# Designing a minibinder against a GspH/FimT pseudopilin

The target is a GspH/FimT family pseudopilin from Photobacterium kishitanii.

Target sequence: MAALKGLFIATKSEAVMRNKEVYLHTVGLTDTATFTDDWCVIATTEPTANSCTTNNNTLYIVDGHSFTGLNIKRHQDYSTIKIDSMNGHPKFNAGEGVIDWLTFEKESGKAVTMQMHMFGRLYR

Starting minibinder: SDEDEKIVAKLIKVLEKGGESEVRKIAKKKFSKKKLKRLHKAILKRFRENESIVPAEVLQVLFELAYD

Here is the predicted structure of the unmutated complex.
Amino acid sequence: MAALKGLFIATKSEAVMRNKEVYLHTVGLTDTATFTDDWCVIATTEPTANSCTTNNNTLYIVDGHSFTGLNIKRHQDYSTIKIDSMNGHPKFNAGEGVIDWLTFEKESGKAVTMQMHMFGRLYR
Amino acid sequence: SDEDEKIVAKLIKVLEKGGESEVRKIAKKKFSKKKLKRLHKAILKRFRENESIVPAEVLQVLFELAYD
Repeated sequence: MAALKGLFIATKSEAVMRNKEVYLHTVGLTDTATFTDDWCVIATTEPTANSCTTNNNTLYIVDGHSFTGLNIKRHQDYSTIKIDSMNGHPKFNAGEGVIDWLTFEKESGKAVTMQMHMFGRLYR
Repeated sequence: SDEDEKIVAKLIKVLEKGGESEVRKIAKKKFSKKKLKRLHKAILKRFRENESIVPAEVLQVLFELAYD
């Protein structure tokens, strides 16, 4: 959880510092909770990403292998989130101020949802 | 700069003892907006070099005070 918060805040910082939009991708996740550690959250300068392999456009990555033993899903509409260059805010569809970005379910059945707010905060 | 790096290190120690709220209180009281932008740049440079040595909470506080 801390690593994802750090990645999110650093990605916002990069957008503002570079004065250029950047992109936050999930790779290897769907909107269905899946028992997998073969995924990543990757921040890049490109609007699309289909691999967890880093390249010259990669800013930061969090590897799913740090989250073993969990069922994981992402929000159905947000495999990629654009981060605005002016204030580092994520861009959501019209009328959305908060999204349930990532949901983690433990073997115990307890679930944790990381909510992303339009003013650039990540809550659990 | 060396001064900015030392201040960042001190804020990380403040987090360890007093948490995010104490970091925010000290940083808001002690530093101008211009200085906060410099400190944010310094801590982001540390994060780029090694993510594990930078607590996300200090980066967040400095970002928010500098740019929000």

All structures and outcomes described here are model predictions, and none comes from an experiment.

Round 1. R48K underperforms the starting design in silico, so that design remains the template, the best so far and the base for each new variant. Arg48, on the binder's third helix, forms a salt bridge with target Glu14, despite lying near the target's positive Arg18. Lysine keeps the charge but loses the bridge, resting against target Tyr60 instead. Arginine's longer reach and broader charged tip probably suit Glu14 better.

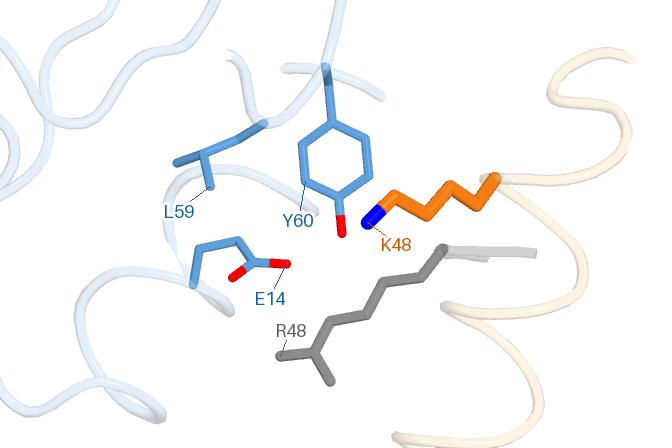
R48K with target Glu14, Leu59 and Tyr60; close-ups show the old side chain in gray, the new in orange and target residues in blue. Each close-up shows one of several predicted models, with close polar atoms joined by dashes; a bond that most other predictions lack is treated as absent in the text.

Round 2. E57D makes no appreciable difference in silico and is not kept. Glu57, on the binder's fourth helix, only grazes target Lys5, while the shorter aspartate forms a salt bridge with it. That pairing may be worth little because water competes for both charges.

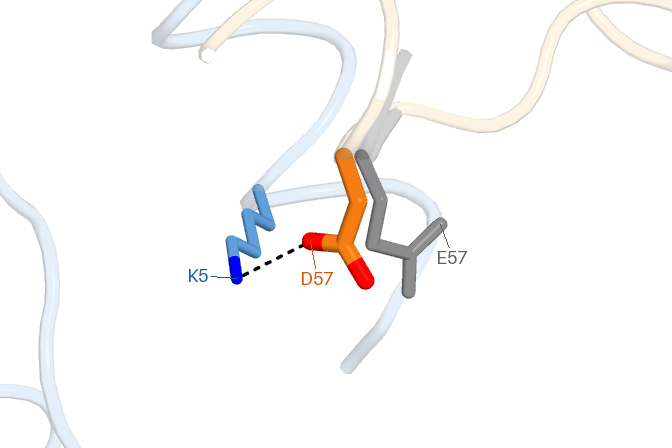
E57D beside target Lys5.

Round 3. R48K+D68H is expected to hurt, and the template stands. Lys48 again trades the bridge to target Glu14 for contact with target Tyr60. At the binder's tail, histidine lies against target Asn87, which aspartate hardly reached. Any benefit there is not enough to offset the lysine.

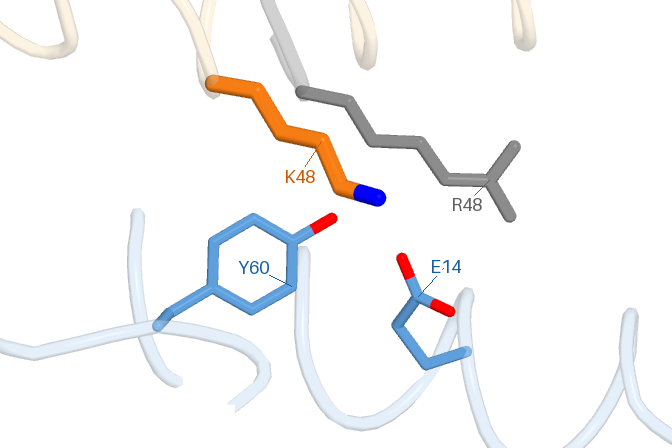
The R48K substitution of this pair, with target Glu14 and Tyr60.

Round 4. L44A underperforms the template by a wide margin in silico. Leu44, on the third helix, covers Ala10, Ser13 and Met17 along one face of a target helix. Alanine reaches only Met17, likely leaving a hollow in the middle of the interface.

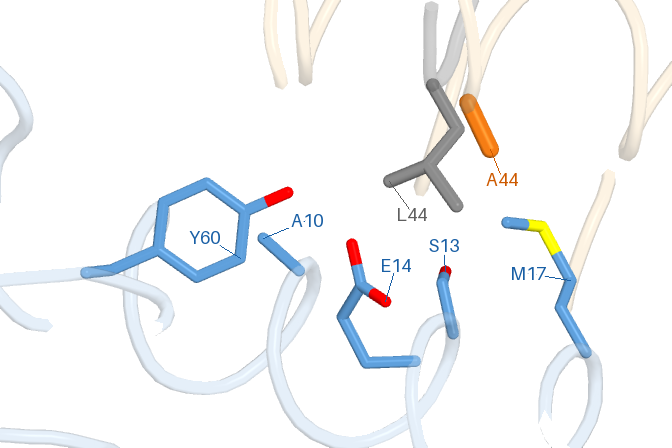
L44A with target Ala10, Ser13, Glu14, Met17 and Tyr60.

Round 5. L59P is expected to hurt badly. The binder's Leu59 sits against target Ile9 and Ala10, and with proline the model cannot place the binder reliably. Proline offers less hydrophobic surface and lacks the backbone NH that a helix needs, so it may damage both the contact and the fourth helix.

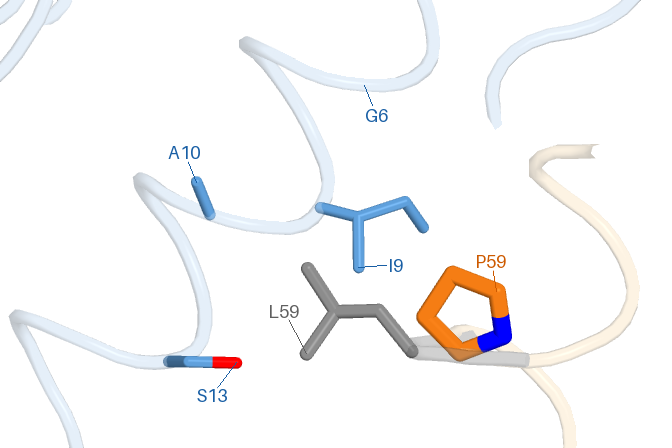
L59P with target Gly6, Ile9, Ala10 and Ser13.

Round 6. E51A underperforms in silico and is dropped. Glu51, in the loop between the binder's third and fourth helices, brushes target Tyr60 and Ile61, while alanine makes no lasting contact. Other contacts appear, including a hydrogen bond from binder Arg48 to target Tyr60, so the interface does not readily explain the decline.

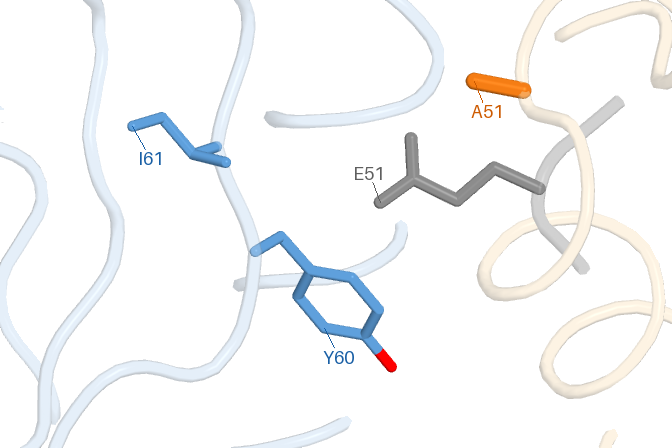
E51A near target Tyr60 and Ile61.

Round 7. F47S is expected to hurt. Phe47, on the third helix, lays its ring across target Gly6, Ala10 and Tyr60. Glycine and alanine are small enough to leave room for a broad side chain. Serine just skims Tyr60, presumably leaving that space unfilled.

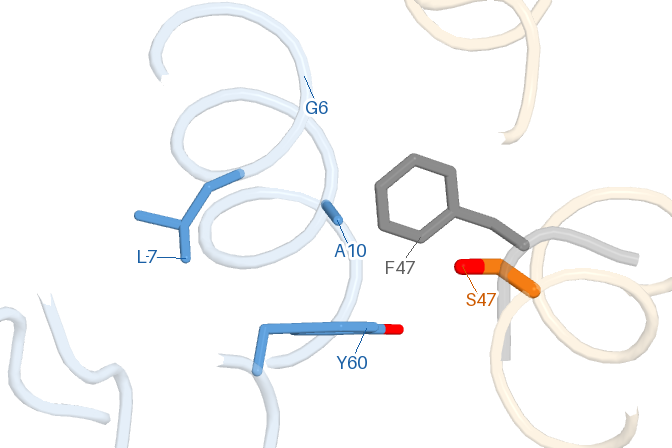
F47S with target Gly6, Leu7, Ala10 and Tyr60.

Round 8. F47V+Y67F falls far below the template in silico. Valine has no steady hold on the target where the ring lay, and binder His40 loses contact with target Met17. On the fourth helix, Phe67 keeps tyrosine's contact with target Val16 and adds Met17. The missing ring at 47 is the likelier cause, though neither substitution is tested alone.

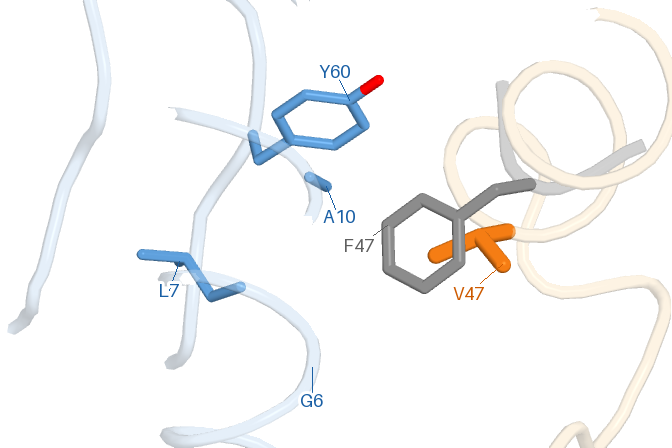
The F47V substitution of this pair, with target Gly6, Leu7, Ala10 and Tyr60.

Round 9. F47N is expected to hurt considerably. Asparagine makes only glancing contact with target Ala10 and Tyr60 and none with Gly6. A short, polar amide seems a poor replacement for a ring on this largely nonpolar patch.

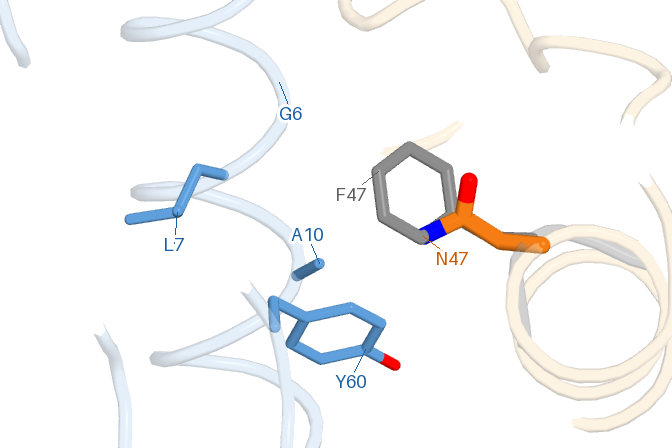
F47N with target Gly6, Leu7, Ala10 and Tyr60.

Round 10. With F47L, the design underperforms heavily in silico. Leucine still meets target Tyr60 but gives up Gly6 and Ala10, which suggests that the site needs a ring's shape as well as hydrophobicity. The contacts do not explain why serine costs less than leucine or asparagine.

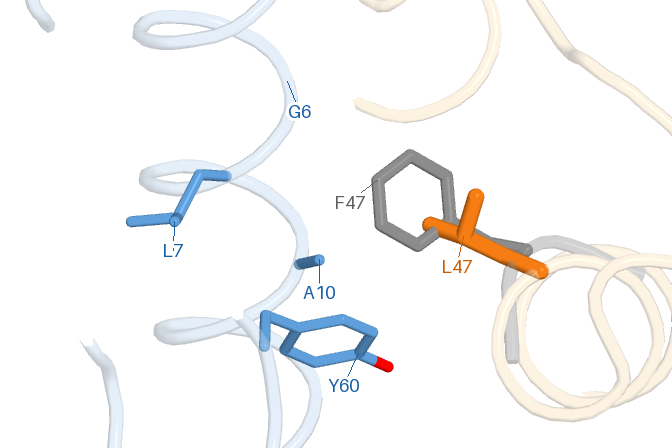
F47L with target Gly6, Leu7, Ala10 and Tyr60.

Round 11. E51P+P55A outperforms the template in silico and takes its place. Glu51's light touch on target Tyr60 and Ile61 disappears, and neither new residue holds steady contact with the target. Nearby, binder Ile53 now meets target Ala2 and Lys5. Binder Leu44 shifts from target Ala10 to Glu14, and binder Phe63 leaves target Lys12. Proline may stiffen the loop while alanine steadies the fourth helix, but their contributions cannot be separated.

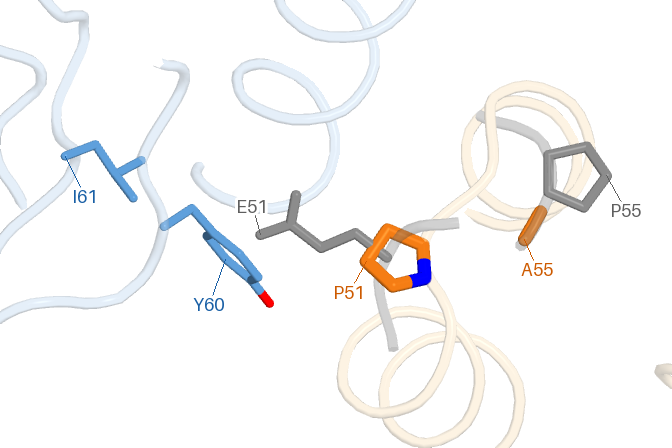
E51P+P55A, with target Tyr60 and Ile61.

Round 12. F47R is expected to hurt relative to the new template. Arginine is long enough to keep contact with target Ala10 and Tyr60, but it misses Gly6, and binder Leu59 loses touch with target Ser13. A flexible, charged chain apparently covers this patch less well than a rigid ring.

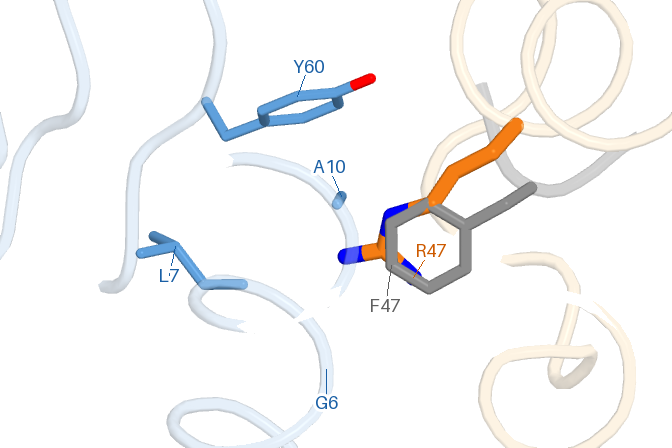
F47R with target Gly6, Leu7, Ala10 and Tyr60.

Round 13. H40T underperforms in silico and is set aside. His40, on the third helix, hydrogen bonds to target Ser13 and rests against both Ser13 and Met17. Threonine can also form hydrogen bonds, but it seems too short here and retains only a faint contact with Met17.

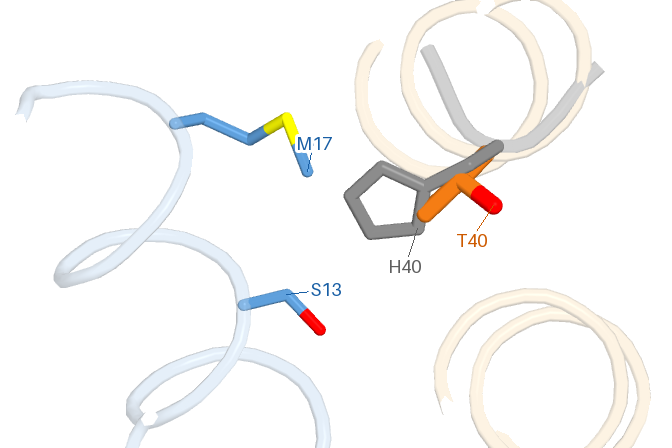
H40T with target Ser13 and Met17.

Round 14. F47Y is expected to help, and it joins the template. Tyrosine preserves the ring's contacts with target Gly6, Ala10 and Tyr60, and adds a hydrogen bond to the backbone of Gly6. The gain probably comes from giving the hydroxyl a partner without sacrificing the aromatic fit.

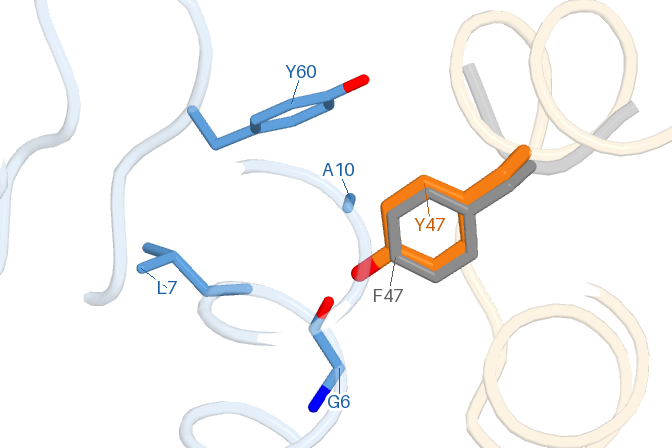
F47Y with target Gly6, Leu7, Ala10 and Tyr60.

Round 15. E20Y+L59W underperforms drastically in silico. In the template, Glu20 on the binder's second helix forms a salt bridge with target Arg121, and binder Leu59 fits against target Ile9, Ala10 and Ser13. The variant has no trustworthy placement on the target. Tyrosine removes the charge and tryptophan may overcrowd the leucine's site, so either could be responsible.

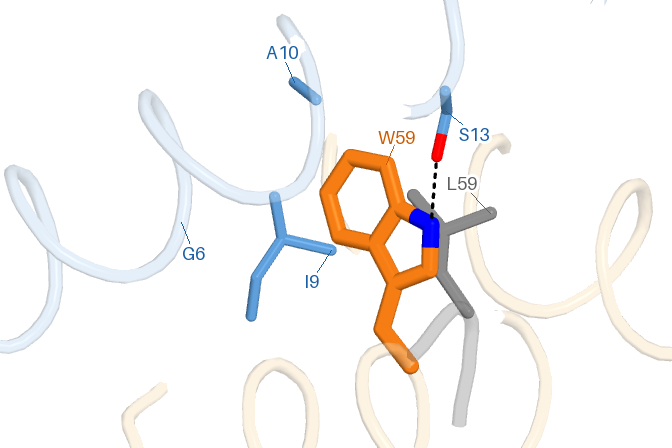
The L59W substitution of this pair, with target Gly6, Ile9, Ala10 and Ser13.

Round 16. A56D+Q60F, both on the fourth helix, is expected to hurt severely. Phenylalanine keeps the contacts that binder Gln60 makes with target Ile9 and Arg121, but cannot form its hydrogen bond to target Lys12. Aspartate presses against target Gly6, which alanine only brushed, perhaps burying a charge without a partner. Binder Leu44, Ile53 and Leu59 also lose contacts, despite gains at Tyr47 and Phe63. The blame cannot be assigned to one substitution.

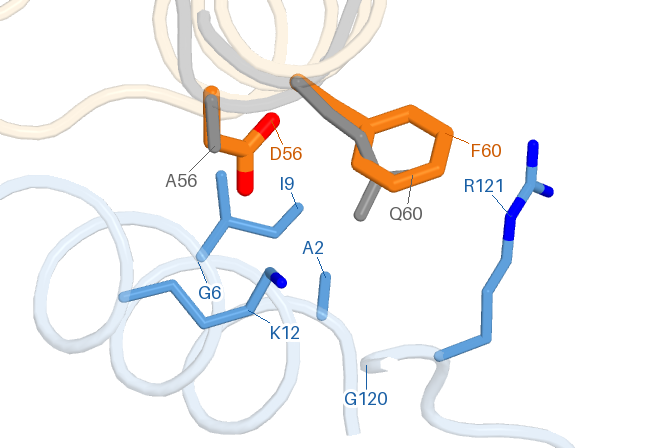
A56D+Q60F with target Ala2, Gly6, Ile9, Lys12, Gly120 and Arg121.

Round 17. Y47Q+R48W does far worse than the template in silico. It removes both the ring over target Gly6, Ala10 and Tyr60 and the salt bridge to target Glu14, and the model finds no dependable binding arrangement. Earlier rounds suggest that both losses matter, though their shares here are unknown.

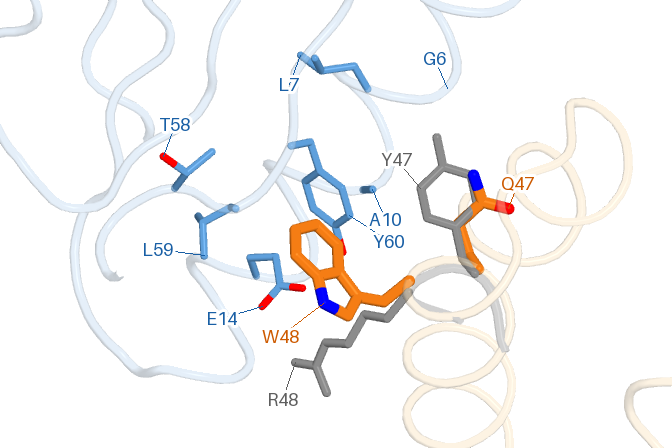
Y47Q+R48W laid onto the earlier design's pose, with target Gly6, Leu7, Ala10, Glu14, Thr58, Leu59 and Tyr60.

Round 18. F63L outperforms the template in silico and is carried forward. On the fourth helix, Phe63 contacts target Ser13 and Val16, and leucine keeps both while adding Lys12. Binder Asp68 also gains a hydrogen bond to target His89. The smaller, branched side chain may nestle more easily against the target helix and let the binder's tail settle.

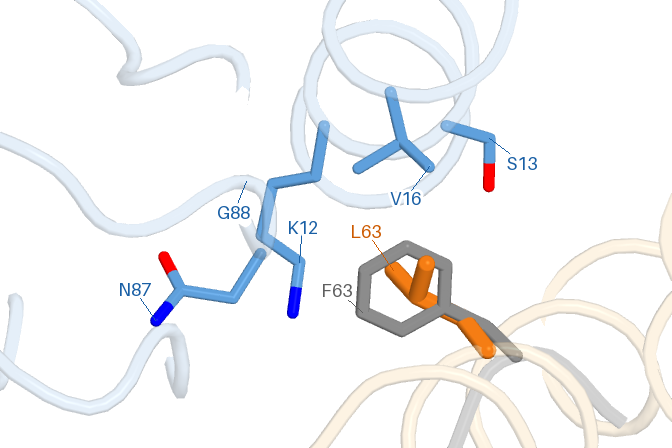
F63L with target Lys12, Ser13, Val16, Asn87 and Gly88.

Round 19. D68F is expected to hurt and is not adopted. At the binder's tail, phenylalanine gives up aspartate's hydrogen bond to target His89 and leans on target Asn87, while binder Ala56 gains contact with target Ile9. The polar interaction appears to be worth more than added bulk beside this target loop.

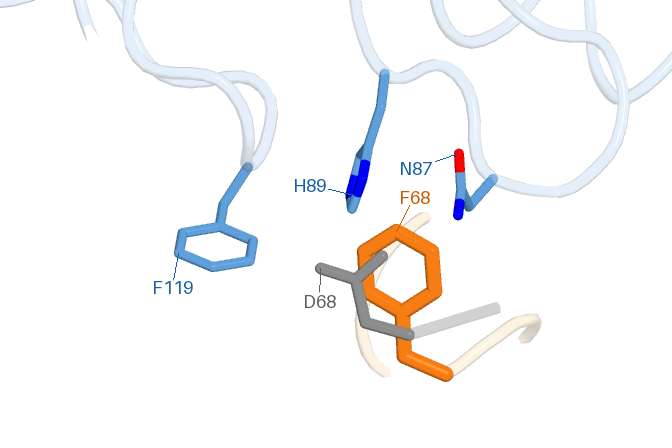
D68F with target Asn87, His89 and Phe119.

The best design overall carries F47Y+E51P+P55A+F63L. It far outperforms the starting design in silico, and its interface is predicted with confidence.

Final minibinder: SDEDEKIVAKLIKVLEKGGESEVRKIAKKKFSKKKLKRLHKAILKRYRENPSIVAAEVLQVLLELAYD

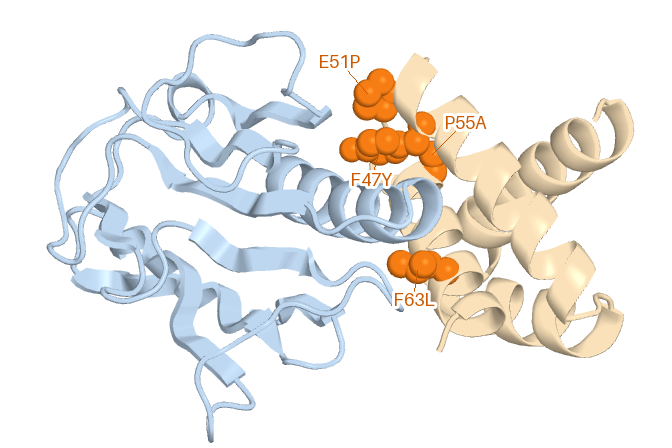
The final complex, with the target in pale blue, the binder in pale orange and the side chains that differ from the start as orange spheres.

The predictions favor a binder whose third and fourth helices cover the target's helical face from Ala2 to Met17. Binder position 47 wants an aromatic ring over target Gly6, Ala10 and Tyr60, preferably tyrosine with its backbone hydrogen bond. Leucines at binder positions 44, 59 and 63 supply the hydrophobic contacts along the target helix, with Ile53 and Tyr67 at either end. Proline at binder position 51 and alanine at 55 are favored as a pair, probably for shaping the backbone.

Around this core, the models prefer binder His40 for target Ser13, binder Arg48 for target Glu14, and binder Asp68 for target His89. Binder Glu20 and Glu64 pair with target Arg121, though neither is tested alone, and either acid serves at 57.

The changes to avoid are nonaromatic residues at binder position 47, shrinking 40 or 44, lysine at 48, alanine alone at 51, proline at 59 and phenylalanine at 68. Bulky aromatics at 59 and 60 are also suspect, although they appear only alongside other substitutions.